# A nanobody against bacterial Ap4A hydrolase

The target is a bacterial diadenosine tetraphosphate (Ap4A) hydrolase.

Target sequence: MKKKECIFCLKKENEFVLENKLAAAFWDAHPVSKGHLLIITKEHKDNFFELDDAEVLAINSLLRAGKKMLLKKYQPAGFNIGINVGKTAGQTVMHCHIHLIPRYLGDVPDPRGGIRKMLPAAHK

Starting nanobody, numbered sequentially along the chain: QLQLVESGGGLVQAGGSMRLSCAASRNVEFLRLGWHRQAPGKQRELVAKILGDVALYADSVKGRFTISRDNTKNTVYLQMNSLKVEDTAVYYCAAVDTEKRAEYWGQGTQVTVSS

The predicted pose of the binder on its target:
């Protein structure tokens, strides 16, 4: 099911870098690194926890295909994979999407901690 | 720019097999490649598409047609088995550069399936 006002539901087939029956991948419009992909379900589901098992498997298949393609195309040294679920966690488009973010040596001064840095280590 | 040239079409008996080839003028490894067809008086329709190892097929050809690619030859193939009269059409090779949002089309090759 697609929603008329959802920008991910409106993505055209020629924007899809990778695709299978239930899922598609396209280049992030505001990439944080070269090759940053978004992977979405073709049907509108608000977030990851609304997916059925077939949709989860379809996304995983595209994550693996995306990793393979990105390794060959851009030779990243690593990846972050992440999902923002809910506005409090930073989800801004309420159509389930998974970030596949290639990482390169030196792209930040200290990459240690990775995803843990989304919440500042220091606080008062 | 990218140029695509189809070959391998012709006349074949129903139940027979045929392999179409599409030669690209440059590397197509990271492009979405596909085959479309247009029967007389009908709109062009997707037959098959592939990027990397992931292939999708129209329901009307699933199980009978196979899309594949040889990146060392910049060539995409459509193996067509168990051909039916309704498969008669001009078959077009297409490529999509998703980074540039550009589409490229070949001139087409005729496939005619006789009963």
């Amino acid at each position: 099911m697609k929603k008329k006002e959802c920008i991910f539901c409106l993505k055209k087939e020629n924007e899809f870098v990778l695709e299978n029956k239930l899922a598609a991948a396209f280049w992030d419009a505001h990439p944080v690194s070269k090759g940053h992909l978004l992977i979405i379900t073709k049907e509108h589901k608000d977030n990851f926890f609304e997916l059925d098992d077939a949709e989860v498997l379809a996304i995983n298949s595209l994550l693996r295909a995306g990793k393979k393609m990105l390794l060959k195309k851009y030779q990243p040294a690593g990846f972050n994979i992440g999902i923002n679920v809910g506005k409090t966690a930073g989800q801004t488009v309420m159509h389930c999407h998974i970030h596949l973010i290639p990482r390169y040596l030196g792209d930040v001064p200290d990459p240690r901690g990775g995803i843990r840095k989304m919440l500042p280590a220091a606080h008062k | 720019q990218l140029q695509l040239v189809e070959s391998g079409g012709g006349l074949v008996q129903a139940g027979g097999s045929m392999r179409l080839s599409c030669a690209a003028s440059r590397n197509v490894e990271f492009l979405r490649l596909g085959w479309h067809r247009q029967a007389p008086g009908k709109q062009r329709e997707l037959v098959a598409k592939i990027l990397g190892d992931v292939a999708l097929y129209a329901d009307s050809v699933k199980g009978r047609f196979t899309i594949s690619r040889d990146n060392t030859k910049n060539t995409v193939y459509l193996q067509m088995n168990s051909l039916k009269v309704e498969d008669t059409a001009v078959y077009y090779c297409a490529a999509v550069d998703t980074e540039k949002r550009a589409e490229y089309w070949g001139q087409g090759t005729q496939v005619t399936v006789s009963s």

All structures here are modelled, and their binding is predicted rather than measured.

## Charged contacts of the binding loops

The first step puts tyrosine in place of the binder's Glu99, a CDR3 residue that lies against target Trp27, forms a salt bridge with Lys73 and hydrogen-bonds to Tyr74. Computed binding goes down sharply, and no reliable pose emerges. The site probably favors a carboxylate, which can pair with the lysine while accepting a hydrogen bond.

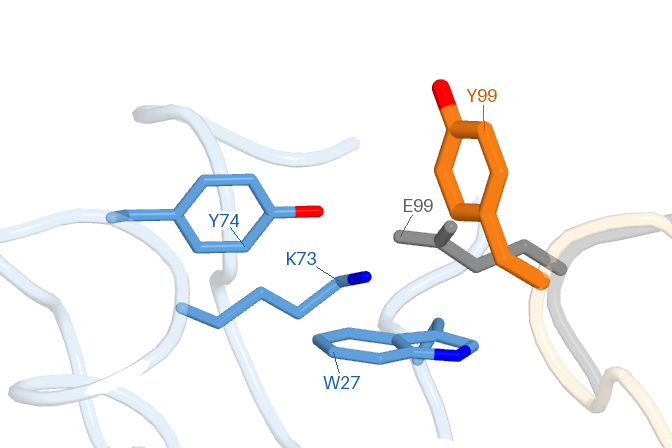
Tyrosine (orange) in place of Glu99 (gray), with target Trp27, Lys73 and Tyr74 in blue. Dashes in these pictures mark polar contacts in a single prediction; some don't hold up in repeat predictions, and the text doesn't count them.

In CDR2, tryptophan is tried in place of Asp53, the salt-bridge partner of target Lys68. Computed binding goes down. The binder's placement becomes uncertain, perhaps because the large indole fits poorly beside the target's helix.

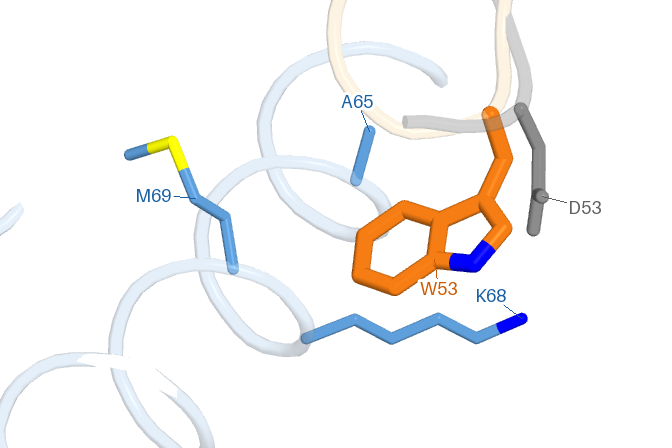
Tryptophan in place of Asp53, near target Ala65, Lys68 and Met69.

CDR1 next receives isoleucine in place of Glu29 and tyrosine in place of Arg32. The glutamate pairs with target Lys72; the arginine pairs with target Glu19, rests against Glu13 and hydrogen-bonds to its backbone. Computed binding goes far down, leaving no dependable pose. Lost charge complementarity is a likely cause, though neither substitution can be singled out.

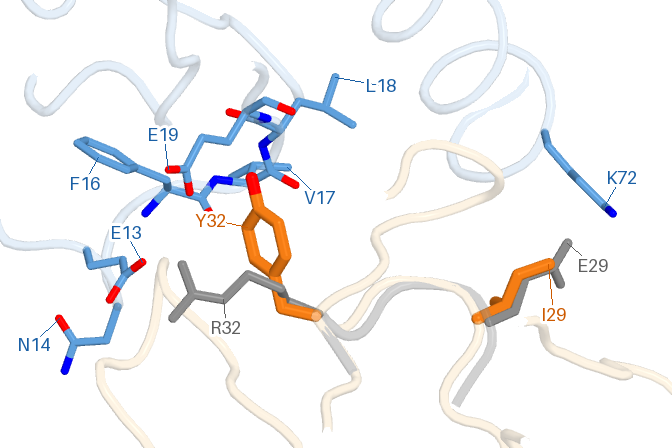
Isoleucine in place of Glu29 and tyrosine in place of Arg32, laid onto the earlier pose beside target Glu13, Glu19 and Lys72.

## The base of CDR3 and the CDR1 loop

Still on the starting design, aspartate goes in place of Glu103, which hydrogen-bonds to target Asn14. Computed binding goes up, and the substitution is kept. Asp103 makes the same hydrogen bond, so the contacts do not explain the gain; a shorter side chain may give up less freedom on binding.

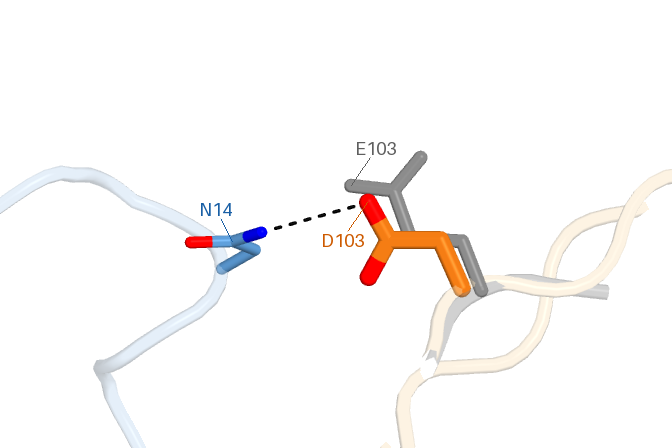
Aspartate in place of Glu103, beside target Asn14.

The next step sets tryptophan in place of Leu31, a CDR1 residue with no lasting contact with the target. Computed binding goes up, so the best design so far now carries Trp31 and Asp103. The tryptophan has no consistent target partner either. Its effect may be indirect, through support of the loop's shape.

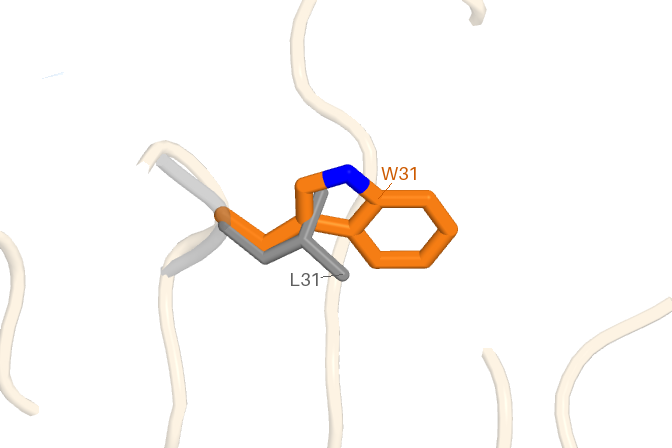
Tryptophan in place of Leu31, with no target residue near enough to draw.

## CDR3 and CDR2 along the target's acidic stretch

Alanine in place of Glu99 comes together with asparagine in place of Arg101. Glu99 engages target Trp27, Lys73 and Tyr74, while Arg101 lies along target Glu15, pairs with its charge and makes a backbone hydrogen bond with Asn14. Computed binding goes down steeply. No convincing pose is found, plausibly because neither new side chain can form a salt bridge.

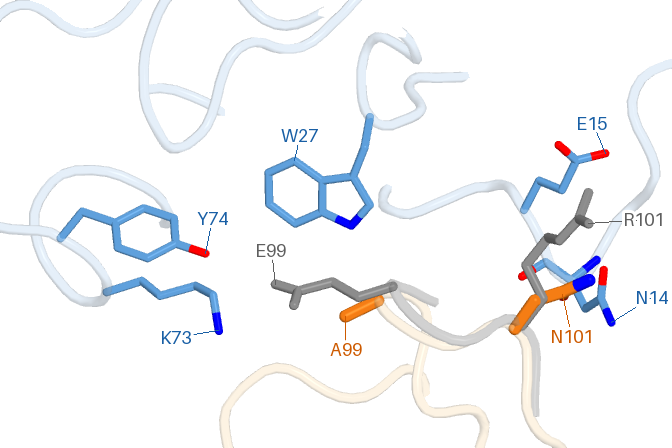
Alanine in place of Glu99 and asparagine in place of Arg101, laid onto the earlier pose beside target Asn14, Glu15, Trp27, Lys73 and Tyr74.

CDR2 then takes arginine in place of Val54, which touches target Leu18, and lysine in place of Leu56, which covers target Glu19 and Asn20. Computed binding goes down by a wide margin. Both new residues form salt bridges with target Glu19, and Lys56 also pairs with target Glu13, but both approach the like charge of target Lys42. Meanwhile, binder Lys49, Asp53 and Val96 lose their respective contacts with target Glu19, Lys68 and Asn14. The added charges seem to compete with an existing pairing while introducing repulsion.

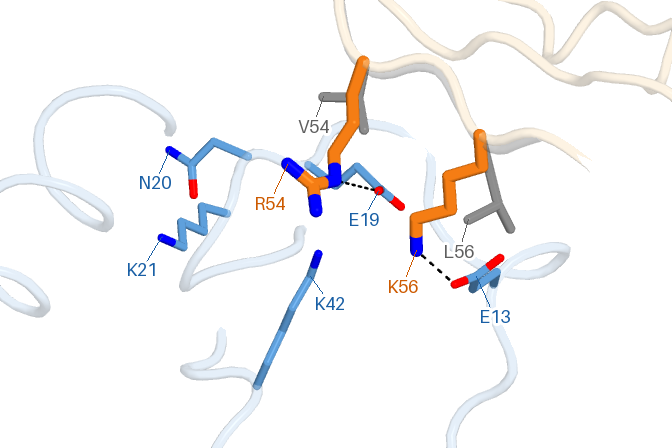
Arginine in place of Val54 and lysine in place of Leu56 near target Glu13, Glu19 and Lys42, with the old binder laid onto the new pose.

Back in CDR3, asparagine stands in place of Val96, which rests on target Asn14, and glutamine in place of Arg101, the partner of target Asn14 and Glu15. With this pair, computed binding goes far down. Asn96 still touches target Asn14 and Gln101 still touches target Glu15, but the arginine's salt bridge and backbone hydrogen bond are gone. Those losses probably contribute, although the share of Asn96 is unknown.

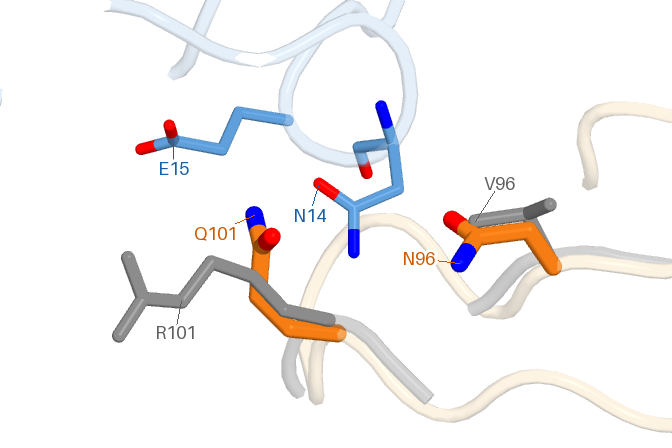
Asparagine in place of Val96 and glutamine in place of Arg101, with target Asn14 and Glu15.

Another step combines serine in place of Leu56, which lies over target Glu19 and Asn20, with histidine in place of Asp103, hydrogen-bonded to target Asn14. Computed binding goes down heavily. Neither new residue keeps hold of the target, and the binder shifts: its Phe30 slides from target Lys72 and Lys73 to Leu18 and Lys68, and its Lys49 parts from target Glu19. One or both of the replaced residues may help fix the binder's orientation.

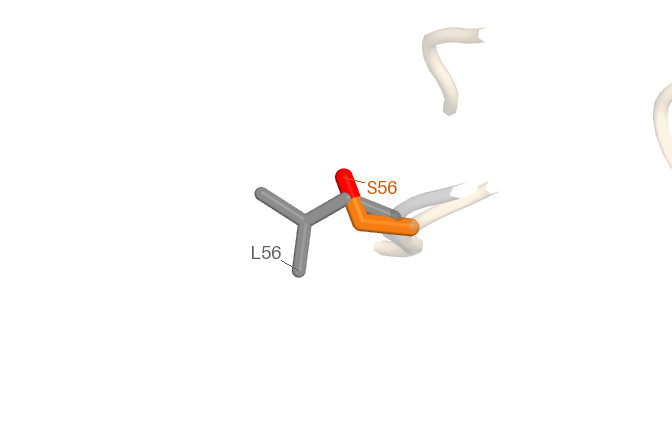
Serine in place of Leu56, with the old binder laid onto the new pose and no target residue close enough to show.

Methionine in place of Arg101 is tried alone, at the salt bridge with target Glu15. Computed binding goes down. Met101 preserves both the packing against target Glu15 and the backbone hydrogen bond with Asn14, but forms no ion pair. This comparison suggests that the positive charge itself is useful.

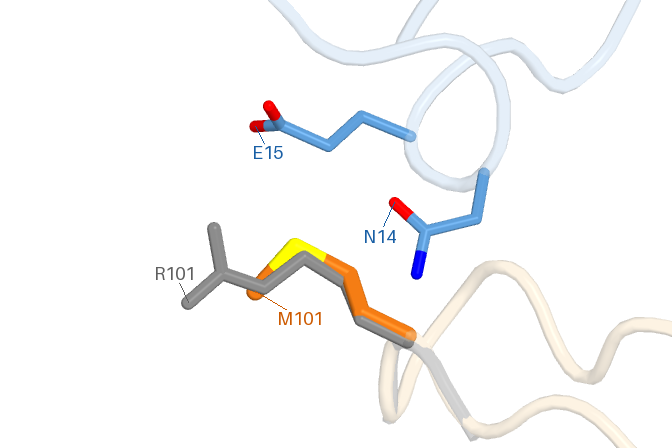
Methionine in place of Arg101, beside target Asn14 and Glu15.

Next come glycine in place of Asp53 and lysine in place of Arg101, where the old residues pair with target Lys68 and Glu15 respectively. Computed binding goes up, and both substitutions join Trp31 and Asp103 in the best design so far. Lys101 retains the arginine's contacts, while Gly53 makes no stable contact. Elsewhere, binder Arg32 regains a salt bridge with target Glu19 and binder Leu51 reaches target Met69, though binder Val54 leaves target Leu18. Glycine may let CDR2 settle differently, but the gain cannot be assigned to either substitution. The bridge to target Lys68 appears dispensable here, which points to bulk as the earlier problem with Trp53.

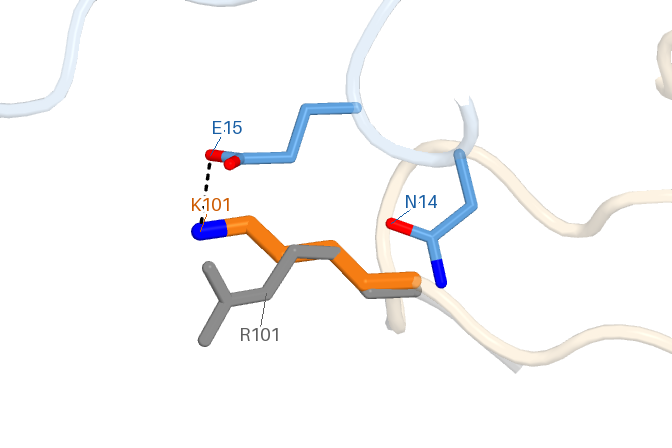
Lysine in place of Arg101, beside target Asn14 and Glu15.

## The patch around target Met69

Phenylalanine is introduced in place of the binder's Leu51, which nestles against target Val17, Leu18 and Met69. Computed binding goes down. The ring touches the same residues, but binder Phe30 loses target Met69, and binder Asp103 loses its hydrogen bond to target Asn14. A rigid ring may crowd a nonpolar patch that leucine shares comfortably.

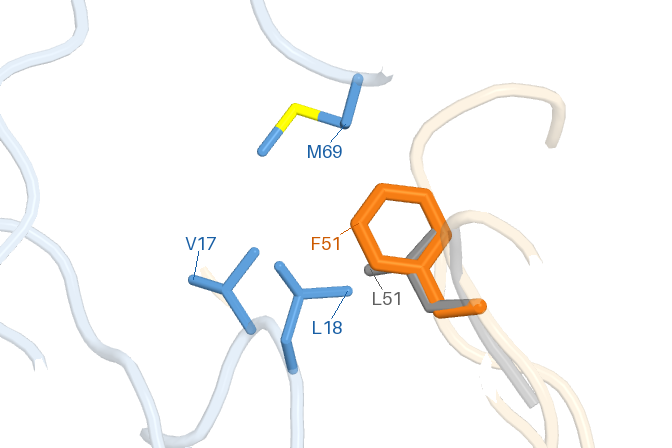
Phenylalanine in place of Leu51, against target Val17, Leu18 and Met69.

In CDR1, glutamine goes in place of Phe30, whose ring lies across target Met69, Lys72 and Lys73. Computed binding goes down markedly. Gln30 touches and hydrogen-bonds to target Lys73 but gives up the ring's other partners, and binder Leu51 separates from target Leu18. Polar bonds apparently cannot replace a broad nonpolar face against methionine and the hydrocarbon stems of the lysines.

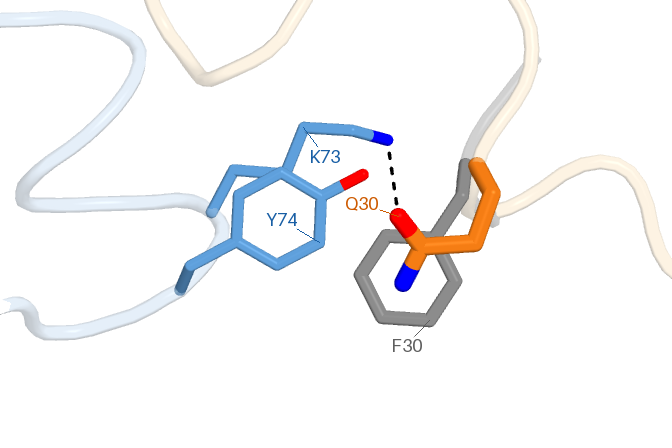
Glutamine in place of Phe30 near target Lys73 and Tyr74, with the old binder laid onto the new pose.

Leucine in place of Phe30 is then paired with isoleucine in place of Leu56. The old residues cover target Met69, Lys72 and Lys73, and target Glu19 and Asn20, respectively. Computed binding goes far down, and the binder cannot be placed with confidence. Both positions remain hydrophobic, so shape probably matters at one or both.

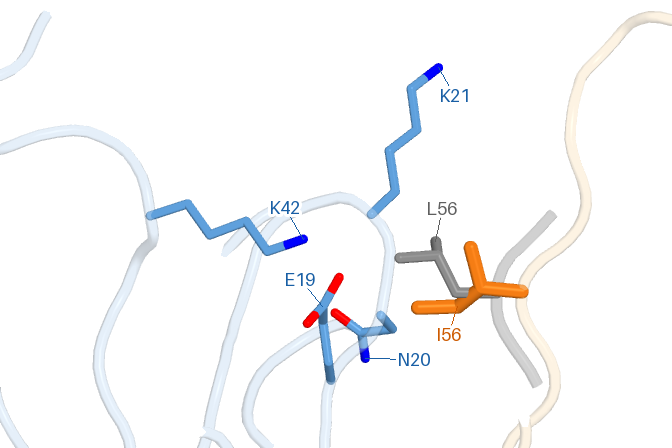
Isoleucine in place of Leu56, near target Glu19, Asn20, Lys21 and Lys42.

The following step has tyrosine in place of Leu51, on target Val17, Leu18 and Met69, and threonine in place of Ala102, which only grazes target Asn14. Computed binding goes down sharply. Tyr51 keeps the leucine's partners, while Thr102 has no persistent contact. Binder Phe30 loses target Met69 and binder Arg32 loses its bridge to target Glu19, suggesting that the surrounding interface is disturbed.

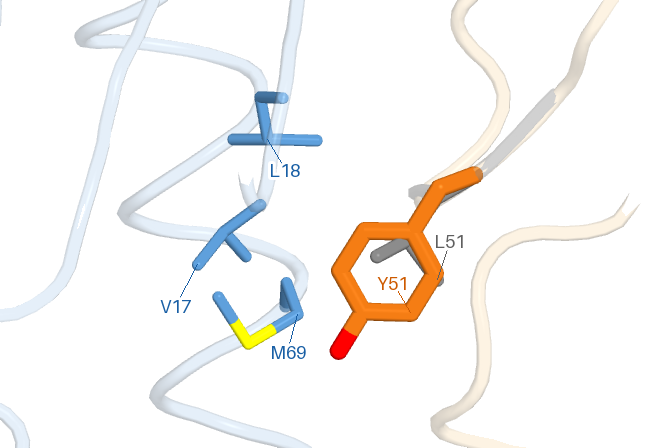
Tyrosine in place of Leu51, with target Val17, Leu18 and Met69.

Tyrosine in place of Leu51 is also tried by itself, on the same nonpolar patch. Computed binding again goes far down, so this substitution suffices for a large loss without Thr102. Tyr51 keeps the leucine's contacts, and binder Phe30 once more loses target Met69. Both aromatic replacements thus seem to displace their neighbor, and tyrosine may pay further for bringing a hydroxyl into nonpolar surroundings.

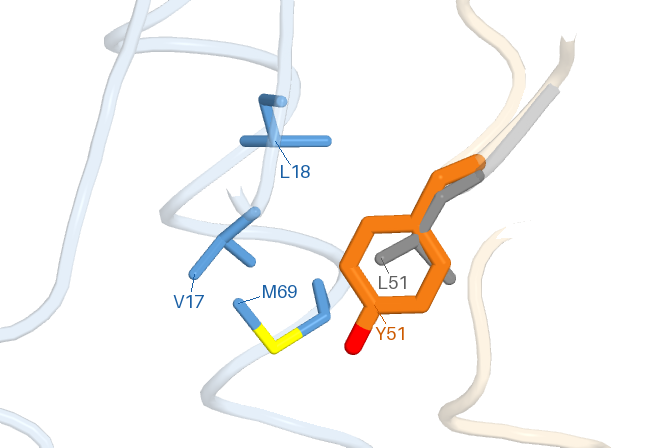
Tyrosine alone in place of Leu51, against target Val17, Leu18 and Met69.

## The polar network around target Glu13

Lysine in place of Arg32 is combined with glutamate in place of Asp103. The arginine now forms salt bridges with target Glu13 and Glu19 and hydrogen-bonds to the backbone of Glu13 and Phe16; the aspartate hydrogen-bonds to target Asn14. Computed binding goes down. Lys32 keeps the backbone bonds without the salt bridges, Glu103 merely touches target Asn14, and binder Lys101 loses its backbone bond to that residue. Arginine's branched head probably serves several partners better than lysine can, but glutamate was already the less favored residue at position 103, so the cause is unresolved.

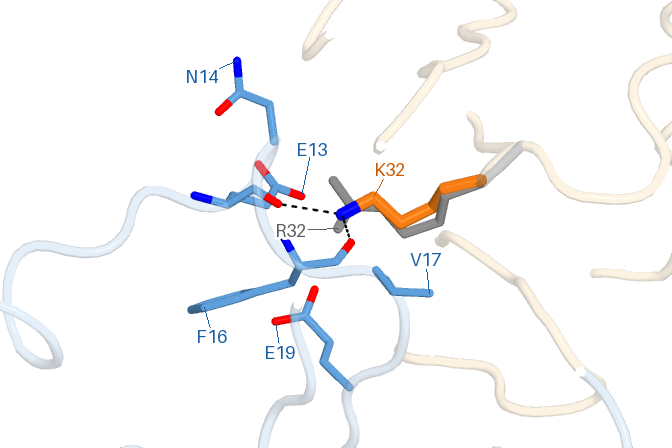
Lysine in place of Arg32, among target Glu13, Asn14, Phe16, Val17 and Glu19.

## The interface as a whole

The best design overall has tryptophan in place of Leu31, glycine in place of Asp53, lysine in place of Arg101 and aspartate in place of Glu103. Relative to the start, its computed binding goes far up, and its interface is modelled with confidence.

Final sequence: QLQLVESGGGLVQAGGSMRLSCAASRNVEFWRLGWHRQAPGKQRELVAKILGGVALYADSVKGRFTISRDNTKNTVYLQMNSLKVEDTAVYYCAAVDTEKKADYWGQGTQVTVSS

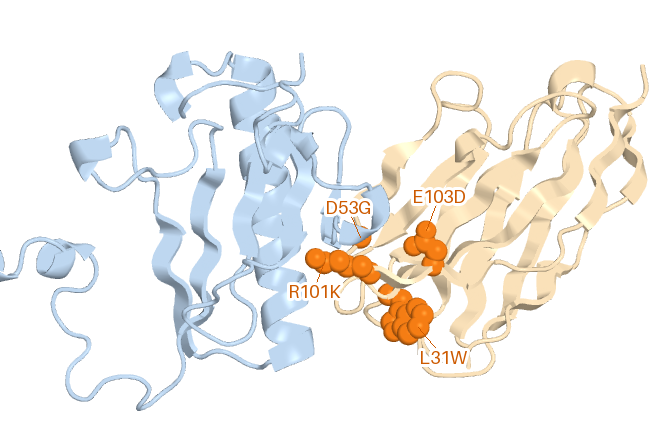
The whole final complex, with the target pale blue, the binder pale orange and the side chains that differ from the start as orange spheres.

The predictions favor a binder that combines closely fitted nonpolar contacts with well-placed charges. Around target Met69, they prefer an aromatic phenylalanine at binder position 30 beside an aliphatic leucine at 51. In CDR3, they favor glutamate at 99 for target Lys73 and Tyr74, a positive side chain at 101 for target Glu15, and the short acid aspartate at 103 for target Asn14. Tryptophan at binder position 31 is preferred despite having no steady partner on the target.

Combined substitutions give less direct support for keeping the binder's Glu29 and Arg32 opposite complementary charges, its Val54, Leu56 and Val96 nonpolar, and position 53 small. Binder Lys49, never varied, pairs with target Glu13 and Glu19. The predictions disfavor aromatic rings at binder position 51, bulk at 53, a polar replacement at 30, neutral residues at 99 or 101, and added positive charge in CDR2 near target Lys42.